A site that mixes charged and oily side chains poses a chemical problem: a binder must cover the nonpolar surface without stripping water from charges that it leaves unpaired. The site studied here, on holo-[acyl-carrier-protein] synthase from Anaerolineae, was of this kind, and the binder was a 125-residue nanobody. All structures and binding effects described were computed, and none was measured.

Target sequence: MVLGVGIDIVEIKEIADSIQNEAFLRRVFTHAELKAVERYRNKAEHLAGKFAAKEAFMKAIGAGIQQEVWFTQIEVLSDESGKPHIHASGEAEKRMKETNAAQIHVSISHAGDVAVAVVILDR

Starting nanobody: QVQLVESGGGSVQAGGSLRLSCAASGRTSRIKAMAWFRQAPGKERENVAVINLEDGSTYYAESVKGRFTISRDNAKNTVYLQMNSLKPEDTAVYYCAAGFSGIVGFGFEDLFGYWGQGTQVTVSS

Modelled complex:
Amino acid sequence: MVLGVGIDIVEIKEIADSIQNEAFLRRVFTHAELKAVERYRNKAEHLAGKFAAKEAFMKAIGAGIQQEVWFTQIEVLSDESGKPHIHASGEAEKRMKETNAAQIHVSISHAGDVAVAVVILDR
Amino acid sequence: QVQLVESGGGSVQAGGSLRLSCAASGRTSRIKAMAWFRQAPGKERENVAVINLEDGSTYYAESVKGRFTISRDNAKNTVYLQMNSLKPEDTAVYYCAAGFSGIVGFGFEDLFGYWGQGTQVTVSS
Repeated sequence: MVLGVGIDIVEIKEIADSIQNEAFLRRVFTHAELKAVERYRNKAEHLAGKFAAKEAFMKAIGAGIQQEVWFTQIEVLSDESGKPHIHASGEAEKRMKETNAAQIHVSISHAGDVAVAVVILDR
Repeated sequence: QVQLVESGGGSVQAGGSLRLSCAASGRTSRIKAMAWFRQAPGKERENVAVINLEDGSTYYAESVKGRFTISRDNAKNTVYLQMNSLKPEDTAVYYCAAGFSGIVGFGFEDLFGYWGQGTQVTVSS
């Protein structure tokens, strides 16, 4: 049973510009996420995908404009096959559990100048 | 590329009202939020109000809650800041900003990639 759906589109250039700011990097991405992209030449593309996934997750749990749910509480890492997974912590985890979701599904794609992510919360 | 043009600033006596406008032009289809920030002399710039352009939700700084209202004209990519019951402490340069996050953006100006040049609001006692 689908309990929430979120989709987000972000321009890769917006992320490329924003990651020049150390405060942005540390407040939006976990240490593990930043380490996971170190091997890539196109770091902005990969981080844009993670950013879109975090935004999509927040939409799926129904989060509005506020400061309780935060980007680093939504960790987006890929397994060996390249499949992305979300691990929620803190307020993000609490809000997800309040939906009765047991499964988080995420898919990330890139096309031209944008990254897109969809998140589905499932029973 | 997005351009933001503020208007409506000026001088007013305490207790008065002003309405600021911000017109967005250019590649506006991916703007997810618009906001008003202000900077008083010698102070850091602060977020005053945010509107999520995707769902219309709003958020306000405690110092302006109940006195200021952010709104939009969806036909023209224009947002407004209605400022009522103005105080001398509201004197500042007011900046319009647009960003690529509609959900987590209040108080975090780094999520706003486009900024106007600012408009002066002066409230005399």

Residues were numbered sequentially along each chain, without an antibody numbering scheme. In the starting model, CDR1 faced target acids including D8 and E11, CDR2 lay against target I65 and K59, and CDR3 spanned a largely helical surface. Each mutant was made from, and compared with, the best design so far, termed the template.

The first replacement was D110E in CDR3, where the aspartate had hydrogen-bonded to target N21 and rested on F24. The modeled complex suggested tighter binding than with the template. The glutamate gave up the hydrogen bond and lay against target A23 and F24, perhaps because its extra methylene reached that surface more easily. D110E was kept.

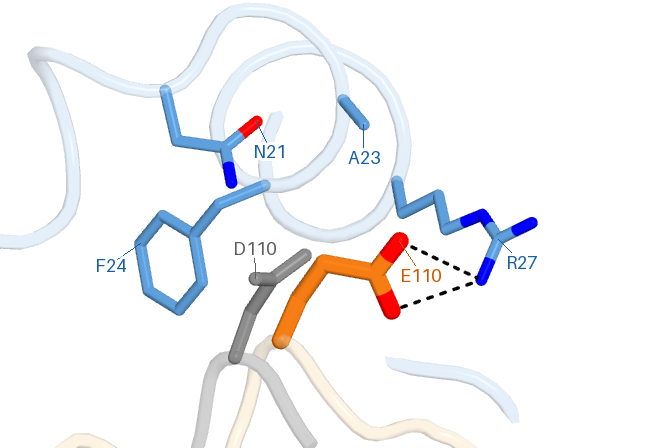
D110E is shown with the old side chain in gray, the new in orange, and target N21, A23, F24 and R27 in blue. Throughout, dashed lines are the polar contacts of just the one model drawn; the description keeps to bonds found in a majority of the models.

N52I replaced a CDR2 asparagine that leaned on target I65. Carrying it, the binder was predicted to be impaired, and the template stood. The isoleucine found no stable partner, and binder V50 and Y59 also lost target I65, although CDR3 gained contacts. The branched side chain may have shifted CDR2 off this hydrophobic residue.

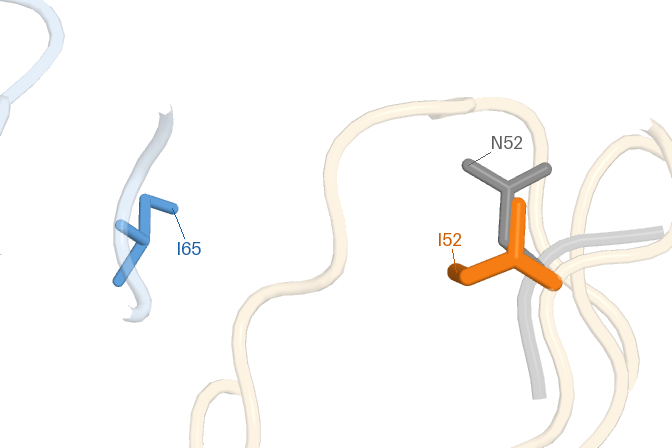
N52I is shown with target I65.

R30V in CDR1 was paired with G105R in CDR3. The arginine had formed a salt bridge with target E11, while the glycine only grazed target Q66. The computed effect on binding was an improvement, and both were retained. V30 still touched target E11, and R105 hydrogen-bonded to the target Q67 backbone while lying along Q67 and W70. These additions may have outweighed the lost salt bridge, but neither replacement was tested alone.

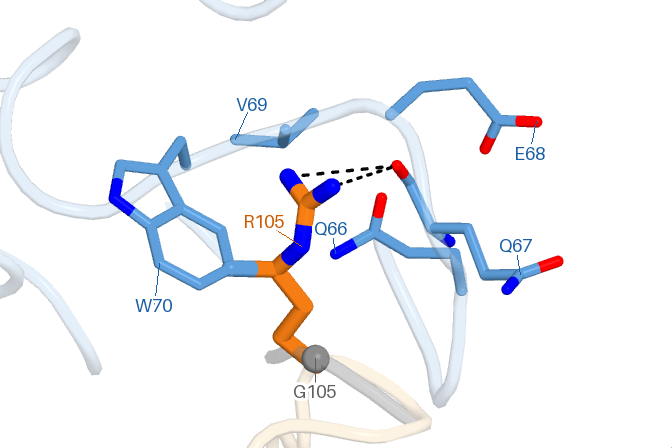
G105R is shown with target Q66 through W70.

The next mutant combined L53W in CDR2 with I103F and G113S in CDR3. Of the old residues, only I103 had steady contacts, with target E55, M58 and K59. Modeling suggested looser binding, and the template was unchanged. F103 additionally reached target A63, S113 hydrogen-bonded to target E14, and W53 had no lasting partner. Binder F100 lost target V10, and binder F106 lost target Q66 and Q67, so disturbance elsewhere may have offset the local gains.

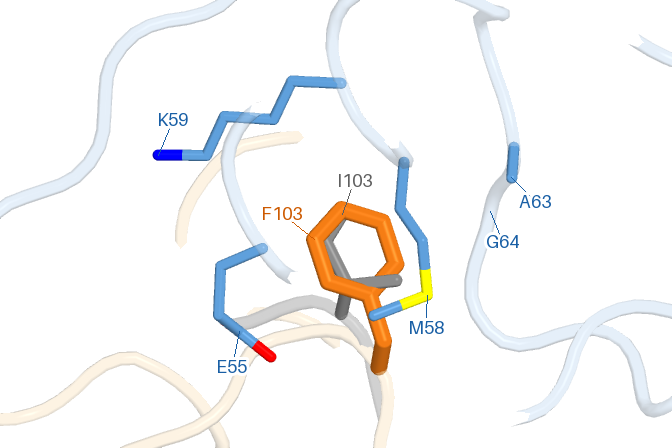
I103F is shown with target E55, M58, K59, A63 and G64.

Y59F in CDR2 accompanied R105Y and L111K in CDR3. Y59 had contacted target I65 and Q67, R105 target Q67 and W70, and L111 target F24, F51 and F71. With these replacements, the binder was predicted to be greatly impaired, and none was kept. F59 lost the hydrogen bond to target Q67, Y105 engaged target V69 through F71, and K111 retained only target F71. Placing a charge among aromatic rings was a plausible cost, though not an isolated one.

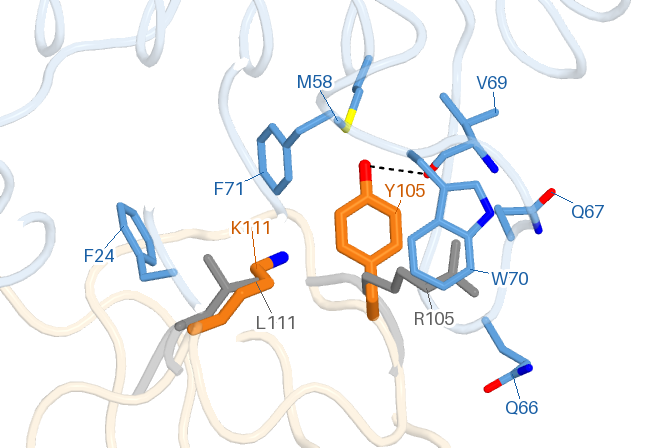
R105Y and L111K are shown with target residues including F24, V69, W70 and F71.

F108W and Y114W enlarged two CDR3 aromatics. F108 had rested on target R27, V28, W70 and F71, and Y114 had touched and hydrogen-bonded to target E14. The predicted effect was a reduction in binding, so the template remained. W108 kept only target R27, W114 touched E14 without the hydrogen bond, and binder F100 lost target V10 and I15. Together, the larger rings may have unseated the loop in this template.

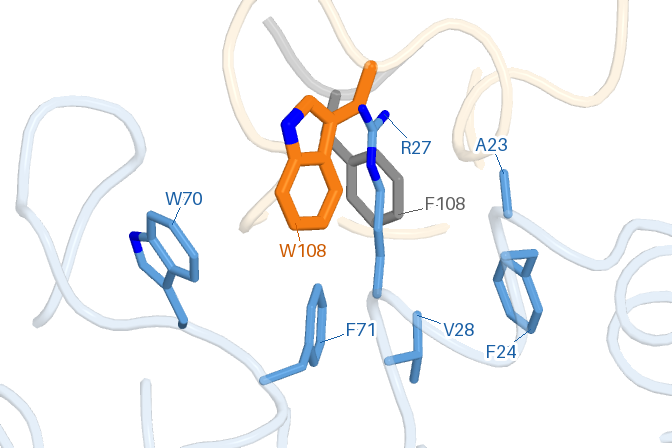
F108W is shown with target residues including R27, V28, W70 and F71.

S57L in CDR2 was combined with G102H and Y114K in CDR3. S57 had brushed target I65, the G102 backbone had hydrogen-bonded to target E55, and Y114 had held target E14. The model indicated much looser binding, and the mutant was set aside. H102 kept the backbone bond and added one to target K59, but L57 had no stable contact and K114 merely skimmed target E14 and D17. Binder F100 lost target V10, I15 and S18, suggesting that bulk at 102 or loss of the ring at 114 displaced CDR3.

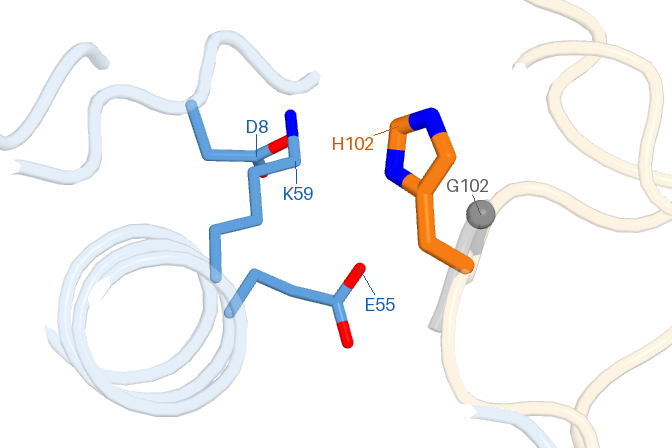
G102H is shown with target D8, E55 and K59.

S101A, I103F, F108W and G113S all lay in CDR3. S101 had hydrogen-bonded to target E55, I103 had touched target E55, M58 and K59, and F108 target R27, V28, W70 and F71; G113 had no steady partner. Carrying all four, the binder was improved in predicted binding and became the template. A101 met target F51, while F103 spread onto target A63 and G64 and bonded to E55 through its backbone. W108 kept all but target V28, and S113 grazed target E14 and S18. Alanine may have helped the larger rings settle, but the earlier mutants with those rings also carried L53W or Y114W, so its role was not isolated.

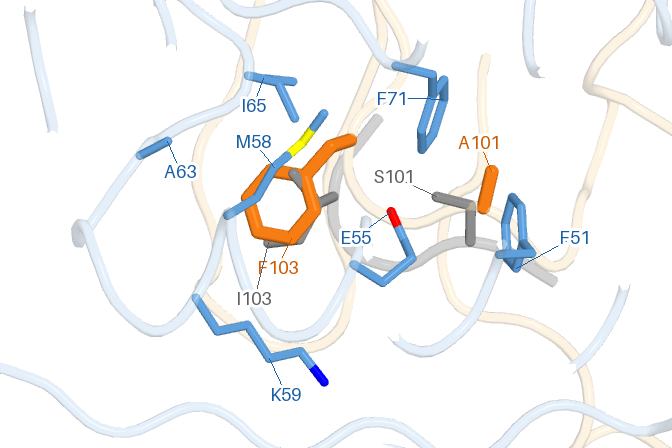
I103F and S101A are shown with target residues including F51, E55, M58 and K59.

D55L in CDR2 came with G102Y, F103Q and Y114G. D55 had lightly touched target A63 and G64, the G102 and F103 backbones had bonded to target E55, the F103 ring had covered target M58 and nearby residues, and Y114 had held target E14. The computed effect was a large reduction in binding, and nothing was retained. L55 met target G64, Y102 took over target M58, K59 and G64, Q103 turned toward target W70 and F71, and G114 lost contact. The tyrosine probably competed for the space that F103 had filled.

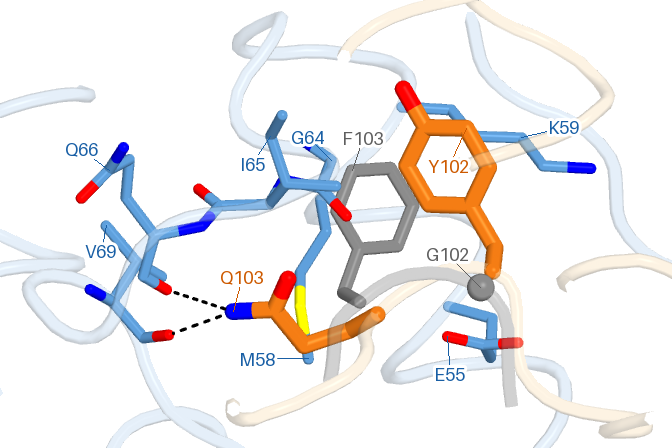
F103Q and G102Y are shown with target residues including E55, M58, K59 and G64.

Another mutant carried F103Y, R105Y, E110D and S113Y. F103 had covered the patch around target M58, R105 had bonded to target Q67, E110 had touched target A23 and F24 and paired with target R27, and S113 had skimmed target E14 and S18. The modeled complex suggested looser binding, leaving the template in place. Y103 preserved the existing contacts, Y105 added target W70, and Y113 reached target D17, whereas D110 kept only the salt bridge. Reduced packing at 110 or burial of a hydroxyl at 103 might have contributed, but the contacts gave no clear explanation.

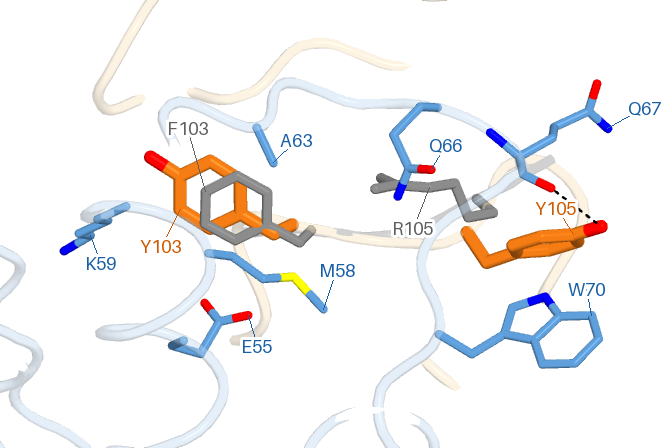
F103Y and R105Y are shown with target residues including M58, K59, Q67 and W70.

R105N and E110D altered the arginine at target Q67 and the glutamate at target A23, F24 and R27. With this pair, predicted binding was essentially unchanged, and the template was retained. N105 bonded to the target V69 backbone and touched W70, while D110 made only glancing contacts. Binder F106 regained target Q66 and Q67, which may have compensated.

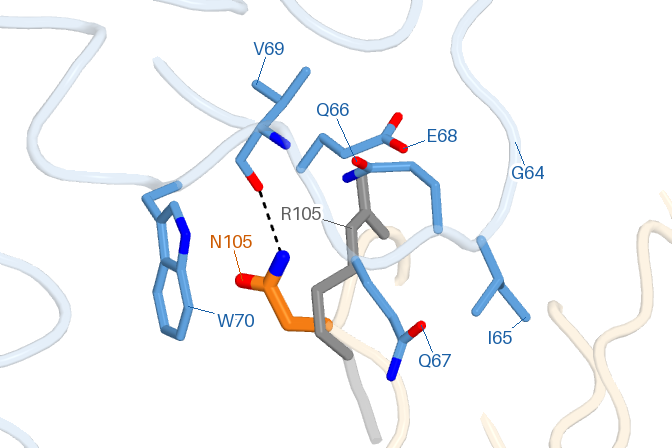
R105N is shown with target G64 through W70.

G102L, F103L and Y114L replaced the two residues whose backbones bonded to target E55 and the tyrosine on target E14. The predicted effect was a large loss of binding, and the mutant was discarded. L102 kept its backbone bond and pressed on target E55 and K59, but L103 left its patch for target F71, and L114 made no steady contact. Again, a side chain at 102 may have displaced its neighbor, although the loss at 114 could also have mattered.

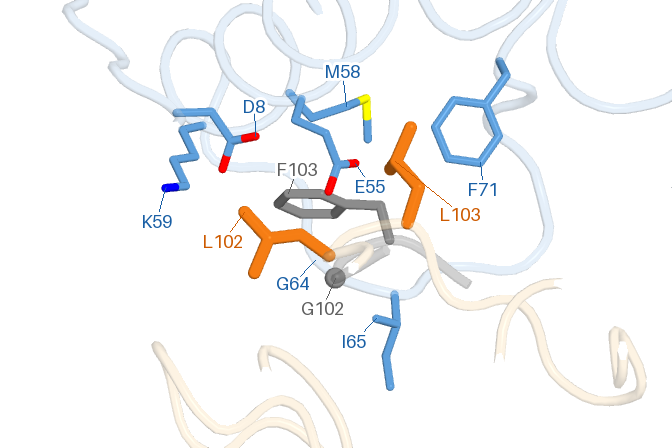
F103L and G102L are shown with target residues including E55, M58, K59 and F71.

V50L and E54Y lay in CDR2. V50 had touched target I65, and E54 had paired with target K59 while sitting near the like-charged target D8. Modeling suggested no appreciable change in binding, and neither was adopted. L50 stayed on target I65, and Y54 had no stable partner. Removing an attraction and a repulsion together may have canceled out.

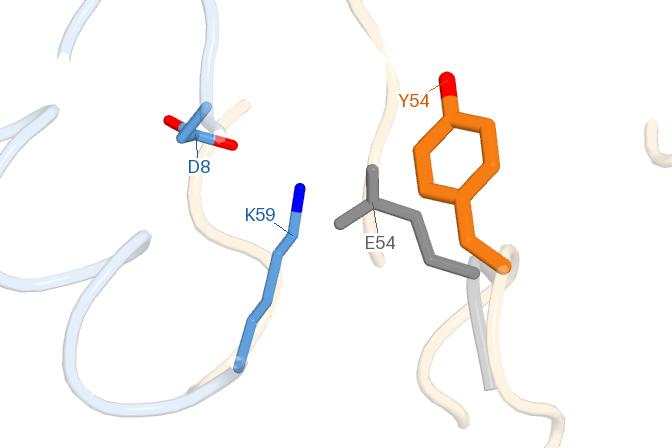
E54Y is shown with target D8 and K59.

R27A, S57G, F103M and E110Y spanned all three loops. Binder R27 had paired with target E11, S57 had bonded to the target I65 backbone, F103 had covered the target M58 patch, and E110 had paired with target R27. Carrying these, the binder was predicted to be severely impaired, and the template stood. Both salt bridges and the serine's hydrogen bond disappeared, although Y110 still touched target F24 and R27. M103 kept target M58, A63 and G64 but lost E55 and K59. The accumulated polar losses were a likely cause.

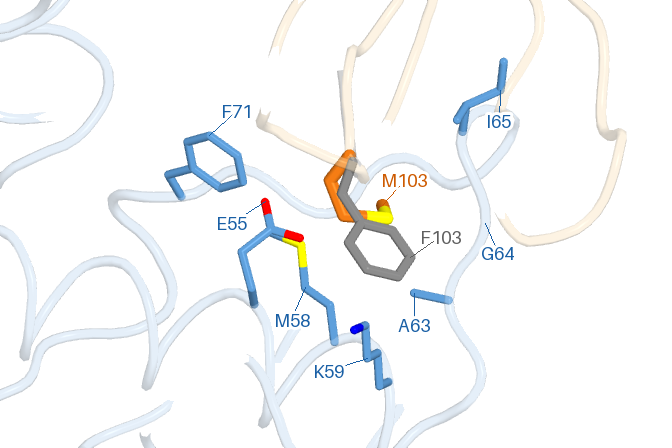
F103M is shown with target residues including E55, M58, K59 and A63.

G99S, F106L and Y114W fell in CDR3. G99 and F106 had no steady contacts in this template, while Y114 touched and hydrogen-bonded to target E14. The computed effect was an improvement in binding, and all three were kept. S99 and L106 remained unengaged, and W114 lay on target E14 without the hydrogen bond. Binder Y59 gained a hydrogen bond to target E68 and L111 reached target R27, while F103 lost target A63 and G64. The direct contacts did not explain the gain, which may have reflected loop shape.

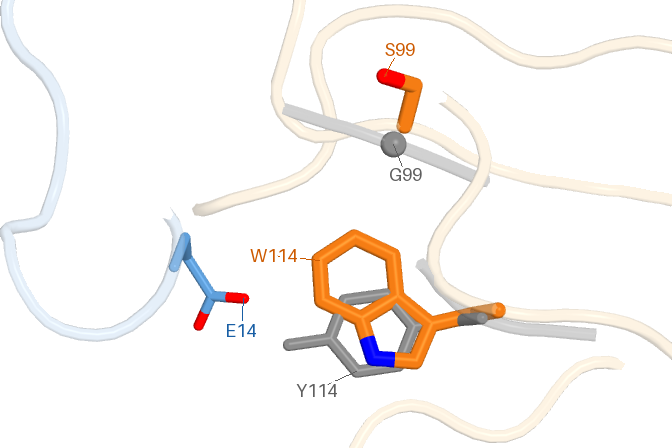
Y114W and G99S are shown with target E14.

This last mutant was the best overall and was predicted, with a confidently modeled interface, to bind far better than the starting nanobody. It carried R30V, G99S, S101A, I103F, G105R, F106L, F108W, D110E, G113S and Y114W.

Final nanobody: QVQLVESGGGSVQAGGSLRLSCAASGRTSVIKAMAWFRQAPGKERENVAVINLEDGSTYYAESVKGRFTISRDNAKNTVYLQMNSLKPEDTAVYYCAASFAGFVRLGWEELFSWWGQGTQVTVSS

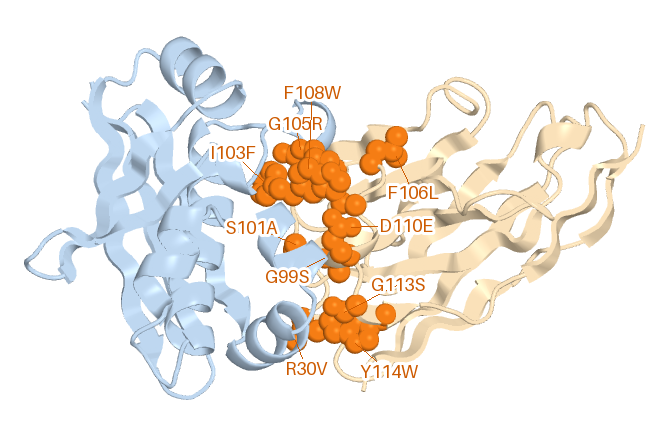
The final complex is shown with the target in pale blue, the binder in pale orange, and side chains differing from the start as orange spheres.

Overall, the predictions favored a hydrophobic CDR3 center: F100 against target V10, I15, F24 and F51, a small A101 beside target F51, F103 over target M58 and K59, and W108 and L111 on the aromatic surface of target F24, W70 and F71. The binder backbone at 102 and 103 satisfied target E55. Around this center, the favored design paired binder R27 with target E11 and E14, K32 with target D8, and E110 with target R27. Binder V50, N52, S57 and Y59 surrounded target I65, R105 donated hydrogen bonds to that loop's backbone, and an aromatic residue at 114 covered target E14.

The predictions disfavored isoleucine at 52 and, with less certainty because the replacements came in groups, lysine at 111, a nonaromatic substitute for F103, and removal of several peripheral polar bonds at once. A bulky residue at 102 always came with loss of the ring at 114 and a large predicted penalty, so the models favored keeping both the glycine and the aromatic side chain.